Mutations in an antibody Fv modelled against a Rhodococcus protein

A glutamate on a helix near the target's C-terminus stood out in a site otherwise made largely of uncharged side chains and exposed backbone. The target was an Activator of Hsp90 ATPase homologue 1/2-like C-terminal domain-containing protein from Rhodococcus. All structures and outcomes here were predicted rather than measured, and may not reflect real binding.

Target sequence: MDASSSITRTVVVNAPRSAVWAAITDPDKISQWFGQRTSLDLSVGGKAAFTWDEHGTARAVVTEVDEPNTFGFRWAADMDADPVIGNSTLVRFTLSEHASGTELTVVETGFDTLDRDVADQKRAREGNVQGWHAELDELVAYLHGVKA

Starting Fv: VH: EVQLQQSGPELVQPGASVKISCKTSGYPLVFLIIHWVKQSHGKSLEWIGGIRAKFGRTSYKQSFKDKATLTVDKSSSTAYMELNSLTSEDSAVYYCATSTFYYWGQGTLVTVSA VL: DILLTQSPAILSVSPGERVSFSCRASQSVGAFLHWFQQRINGSPRLLIEYASTLASGIPSRFSGSGSGTDFTLTINSVESEDIADYYCQQSLDEPYTFGSGTKLEIK

Predicted complex (target, then binder):
Amino acid sequence: MDASSSITRTVVVNAPRSAVWAAITDPDKISQWFGQRTSLDLSVGGKAAFTWDEHGTARAVVTEVDEPNTFGFRWAADMDADPVIGNSTLVRFTLSEHASGTELTVVETGFDTLDRDVADQKRAREGNVQGWHAELDELVAYLHGVKA
Amino acid sequence: EVQLQQSGPELVQPGASVKISCKTSGYPLVFLIIHWVKQSHGKSLEWIGGIRAKFGRTSYKQSFKDKATLTVDKSSSTAYMELNSLTSEDSAVYYCATSTFYYWGQGTLVTVSA
Amino acid sequence: DILLTQSPAILSVSPGERVSFSCRASQSVGAFLHWFQQRINGSPRLLIEYASTLASGIPSRFSGSGSGTDFTLTINSVESEDIADYYCQQSLDEPYTFGSGTKLEIK
């Protein structure tokens, strides 16, 4: 997988897969670790919106729902824009068994398809690398408390 | 270790207000939700509300919406709960706890004199 | 609000006996059910999270089972240090709620 065009992040959560699934697909729970407000129609083709008051709303369309294993969506790279090819990336969450609970992997792909020059594609990716790192730390804290 | 250190016991008169502190250490407060829980003598635990420290967003049990105010001070890593218009029914031990109630403060006894 | 009903109010057992605590939810909470121990003058201590996952540092004599509406905490060989009140708590929906508790006494 080309590191310049994709993001992969894995965390382990000491919680059952059903609890992790709820945390990433229930809008009320999503709002506890990912932005401030969420709307989500959890079906393929359903609309989603994730809002950070100081940044705007990331609009998305659900691409994959395989409960309790896989949740995917395509979301706009720019806040307040509709996700279409050229302005969007694909996000996929995958849940699997782990000895300590649940392994959650997020993959975001398609930065090289953004209608921007290469430097701006890389900046978009780099921003989301930092964003996923922070947001997944919040998810782990939300579901399991803190790991020392 | 995550540790929650609460302020000491309060003896107050009816009608007064009290502000209880909950200082966190061992993990950044900004990544936490701080919950507050009431326990009247001889009774079960009652969730008051929670605050997401990163944004200061609060949620409250309906019965506490006009009684309690939750805040955070990120610079001092301290969460606060203010209880207003105190009555004898507010006499209790009050706890702070982290997300998922994994870590708890030691409790703060509030006694409202009759 | 989701009501959690704990029974019995008091369990009185001899050291070494197996004891079970019951918690029934007024509606399904899935796996979002947790168990706490509170000794006299102490803070609540998490024992079991998500119905059956043993919290860090908790002795293996504690276990949890159930899903949906019916949940059980079990101590397979009671020790004197287990004298405490035990509470269940749900985290599926706000307001989060606790059961009324079960007091464990040692004969």

Residues were numbered sequentially along each chain, and those labelled heavy or light belong to the antibody. Initially, the target's glutamate, Glu138, formed salt bridges with heavy Arg52 and Lys54. Each step introduced one mutation into the parent sequence, meaning the best design up to that point.

The first step put tyrosine in place of heavy Lys54, in CDR-H2, and relative to the parent sequence, predicted binding deteriorated sharply. Lysine had paired with target Glu138, whereas the variant could not be placed on the target with confidence. A neutral ring cannot form that salt bridge, which suggested that the positive charge mattered. Lysine was retained.

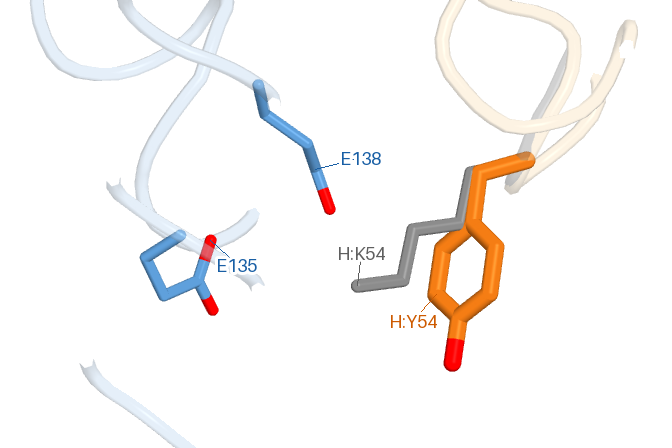
Tyrosine (orange) in place of heavy Lys54 (gray), overlaid on the parent pose, with target Glu138 and Glu135 in blue. These views use one predicted model apiece and draw its polar contacts as dashes; a bond that most other predictions lack is treated as absent in the text.

For this binder, methionine in place of heavy Thr100, in CDR-H3, helped predicted binding. Threonine had rested against target Leu143 and His144, while methionine lay against Tyr142 and Leu143. Its longer, flexible, nonpolar side chain probably fitted this hydrophobic stretch of helix better. The mutation was carried forward.

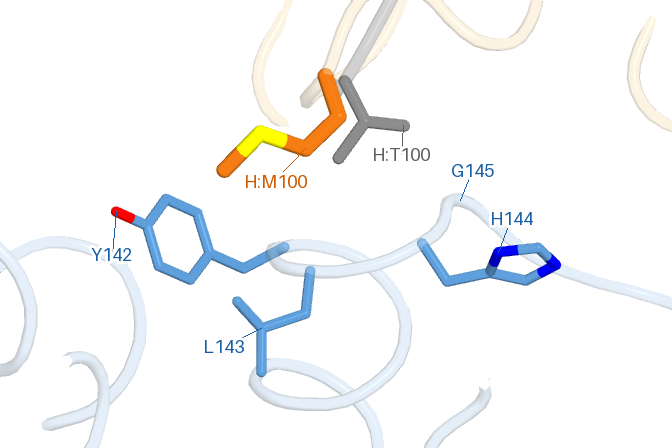
Methionine in place of heavy Thr100, beside target Tyr142, Leu143 and His144.

With histidine in place of light Tyr50, in CDR-L2, the modelled hold on the target became much looser. Tyrosine had covered target Ala15, Pro16 and Ala19 and hydrogen-bonded to the backbone of Leu143, linking segments far apart in sequence. No reliable pose emerged with histidine, which may have been too short and polar to do both jobs. Tyrosine stayed.

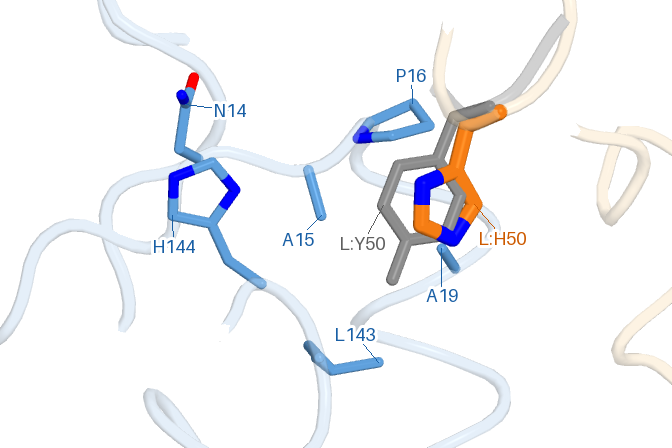
Histidine in place of light Tyr50, overlaid on the parent pose near target Ala15, Pro16, Ala19 and Leu143.

Glycine in place of heavy Ser99, in CDR-H3, greatly reduced computed target engagement. Serine had sat against target Tyr142, and the variant's position was uncertain. Removing the side chain may have cost that contact, made the short loop too flexible, or both. The mutation was dropped.

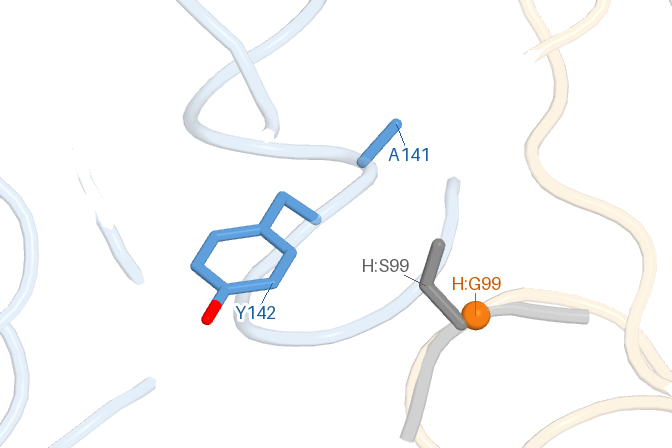
Glycine in place of heavy Ser99, overlaid on the parent pose near target Ala141 and Tyr142.

Tyrosine in place of light Phe32, in CDR-L1, was predicted to give a far worse binder. Phenylalanine had nestled against target Ala19, Ala22 and Lys29, but the variant had no dependable pose. Tyrosine adds only a hydroxyl, which perhaps lacked room or a hydrogen-bonding partner beside the alanines. Phenylalanine was kept.

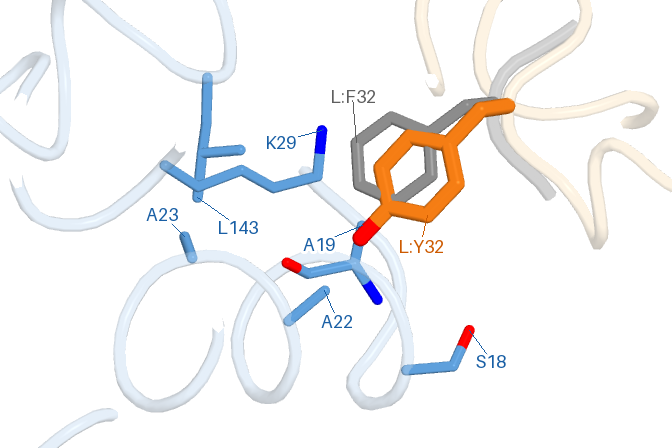
Tyrosine in place of light Phe32, overlaid on the parent pose near target Ala19, Ala22 and Lys29.

The next step put tyrosine in place of heavy Phe55, in CDR-H2, and predicted binding remained about the same. Both rings leaned on target Gln36, so this polar neighbour seemed to tolerate a hydroxyl. Elsewhere, heavy Arg57 gained a hydrogen bond to the backbone of target Ser31, while light Glu49 lost its bond to target His144. The parent sequence was left as it was.

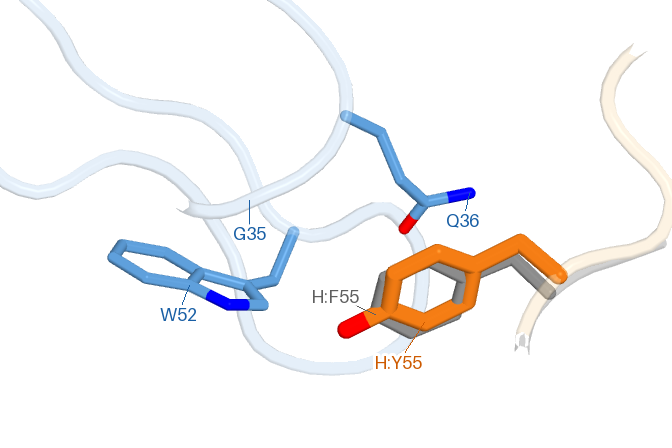
Tyrosine in place of heavy Phe55, beside target Gly35, Gln36 and Trp52.

Lysine in place of light Glu94, in CDR-L3, severely hindered modelled binding and was not adopted. Glutamate had made no persistent contact with the target, and the variant could not be positioned reliably. The contacts therefore did not explain the cost of this charge reversal.

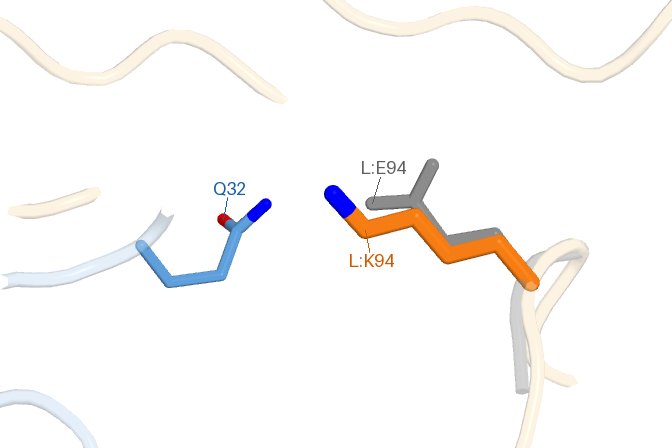
Lysine in place of light Glu94, overlaid on the parent pose near target Gln32.

With tryptophan in place of heavy Phe55, the predicted hold on the target was looser. The larger ring still met target Gln36, as phenylalanine had, so the contacts offered no clear cause. Its bulk may have fitted less comfortably against the target strand. Phenylalanine remained.

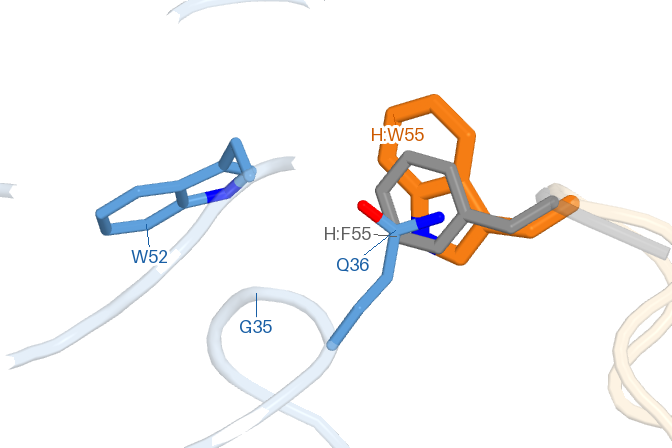
Tryptophan in place of heavy Phe55, beside target Gly35, Gln36 and Trp52.

Valine in place of heavy Tyr27, in CDR-H1, left computed target engagement far below that of the parent sequence. Tyrosine had lain against Val146 in the target's C-terminal tail, and no trustworthy pose was found after the mutation. A short, branched side chain might have failed to reach the tail or to support the antibody loop. Tyrosine was retained.

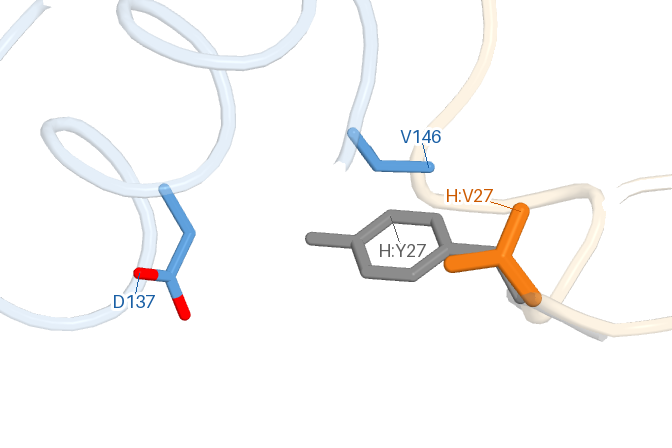
Valine in place of heavy Tyr27, overlaid on the parent pose near target Asp137 and Val146.

Phenylalanine in place of light Leu92, in CDR-L3, was predicted to give a better binder. The position kept its backbone hydrogen bond to target Lys29 and now also packed against that residue, plausibly because a flat ring suits the hydrocarbon stem of lysine. Elsewhere, heavy Ser99 gained a hydrogen bond to the backbone of target Tyr142, light Phe32 reached target Leu143, and heavy Phe31 lost contact with target Glu138. The mutation joined heavy Met100 in the parent sequence.

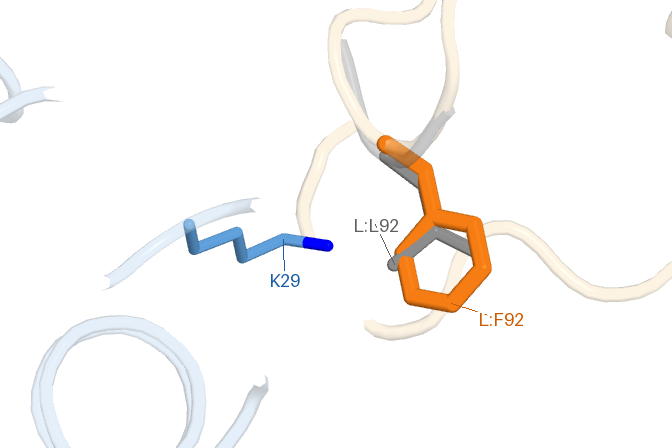
Phenylalanine in place of light Leu92, beside target Lys29.

Another step put aspartate in place of heavy Arg52, in CDR-H2, and predicted binding deteriorated steeply. Arginine had hydrogen-bonded to the backbone of target Ser31, Gln32, Trp33 and Gly35, pressed against Gln32 and Trp33, and formed a salt bridge with Glu138. The variant had no credible pose. Aspartate cannot donate those hydrogen bonds, and its charge would probably be unwelcome near the target's glutamate. Arginine was kept.

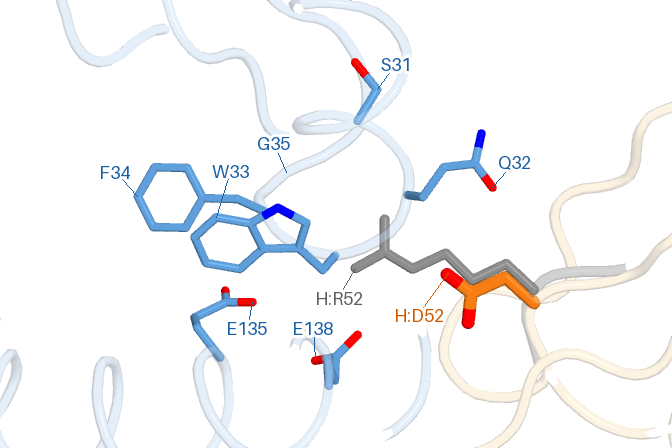
Aspartate in place of heavy Arg52, overlaid on the parent pose near target Ser31 to Gly35 and Glu138.

Phenylalanine in place of heavy Arg52 greatly hindered modelled binding and was set aside. Again the antibody could not be placed confidently. A ring offers bulk but cannot reproduce arginine's bonds to the target backbone or to Glu138. Since neutral and acidic replacements both fared badly, loss of that network was a likelier shared cause than charge repulsion.

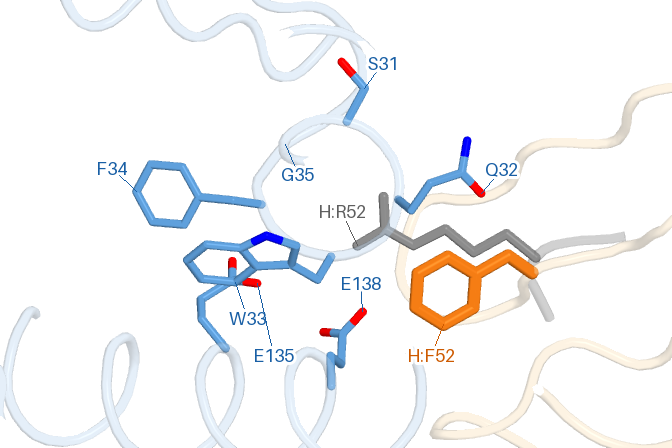
Phenylalanine in place of heavy Arg52, overlaid on the parent pose near target Ser31 to Gly35 and Glu138.

With isoleucine in place of heavy Phe55, the computed hold on the target was far looser. Phenylalanine had rested on target Gln36, whereas the variant adopted a different pose in which isoleucine had no lasting target contact. Together with the tyrosine and tryptophan results, this suggested a need for a flat ring of moderate size, beyond hydrophobicity alone. The mutation was discarded.

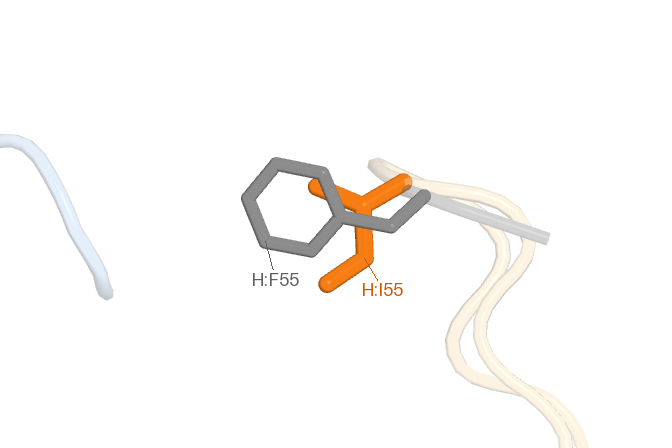
Isoleucine in place of heavy Phe55, with the parent antibody overlaid on the variant's pose.

Asparagine in place of heavy Thr98, in CDR-H3, gave predicted target engagement comparable to that of the parent sequence. Both small polar residues only grazed target Gly145. Heavy Phe31 and Ile33 gained contact with target Glu138 and Tyr142, respectively, while heavy Ser99 lost its hydrogen bond to the Tyr142 backbone. These shifts may have offset one another, and threonine stayed.

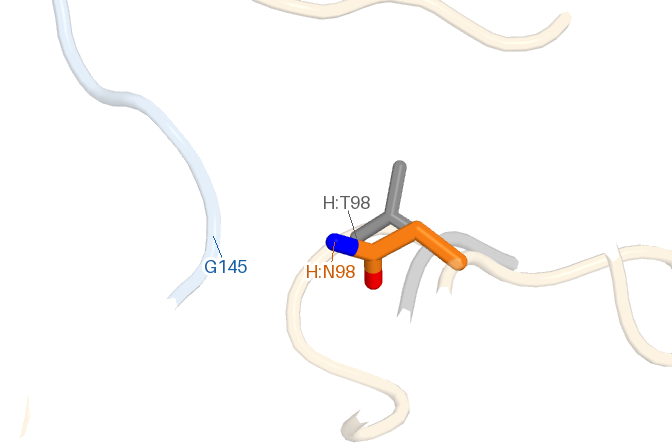
Asparagine in place of heavy Thr98, beside target Gly145.

The best design overall carried methionine in place of heavy Thr100 and phenylalanine in place of light Leu92. It was predicted to bind far better than the starting Fv, although its interface was modelled with only moderate confidence.

Final Fv: VH: EVQLQQSGPELVQPGASVKISCKTSGYPLVFLIIHWVKQSHGKSLEWIGGIRAKFGRTSYKQSFKDKATLTVDKSSSTAYMELNSLTSEDSAVYYCATSMFYYWGQGTLVTVSA VL: DILLTQSPAILSVSPGERVSFSCRASQSVGAFLHWFQQRINGSPRLLIEYASTLASGIPSRFSGSGSGTDFTLTINSVESEDIADYYCQQSFDEPYTFGSGTKLEIK

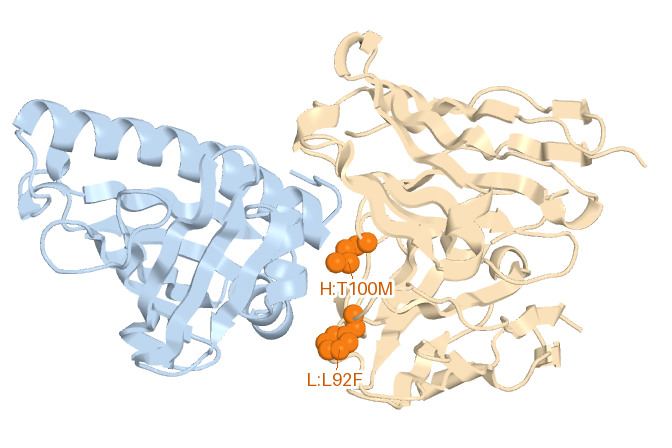
The final complex, with the target in pale blue, the antibody in pale orange and side chains that differ from the start as orange spheres.

Against this target, the predictions favored positive charge facing Glu138, supplied by heavy Lys54 and by heavy Arg52, which also bonded to the target backbone between Ser31 and Gly35. Around target Tyr142 and Leu143, they favored the flexible, nonpolar heavy Met100 beside the small, polar heavy Ser99. Aromatic rings carried much of the rest: light Tyr50 and Phe32 around target Ala19, light Phe92 on target Lys29, heavy Tyr27 on target Val146, and phenylalanine or tyrosine at heavy position 55 on target Gln36.

The predictions argued against removing either positive charge, shrinking heavy Tyr27 or light Tyr50, adding a hydroxyl to light Phe32, and using glycine at heavy position 99 or tryptophan or isoleucine at heavy position 55. They also disfavored reversing the charge of light Glu94, showing that a residue without a lasting target contact was not necessarily free to change.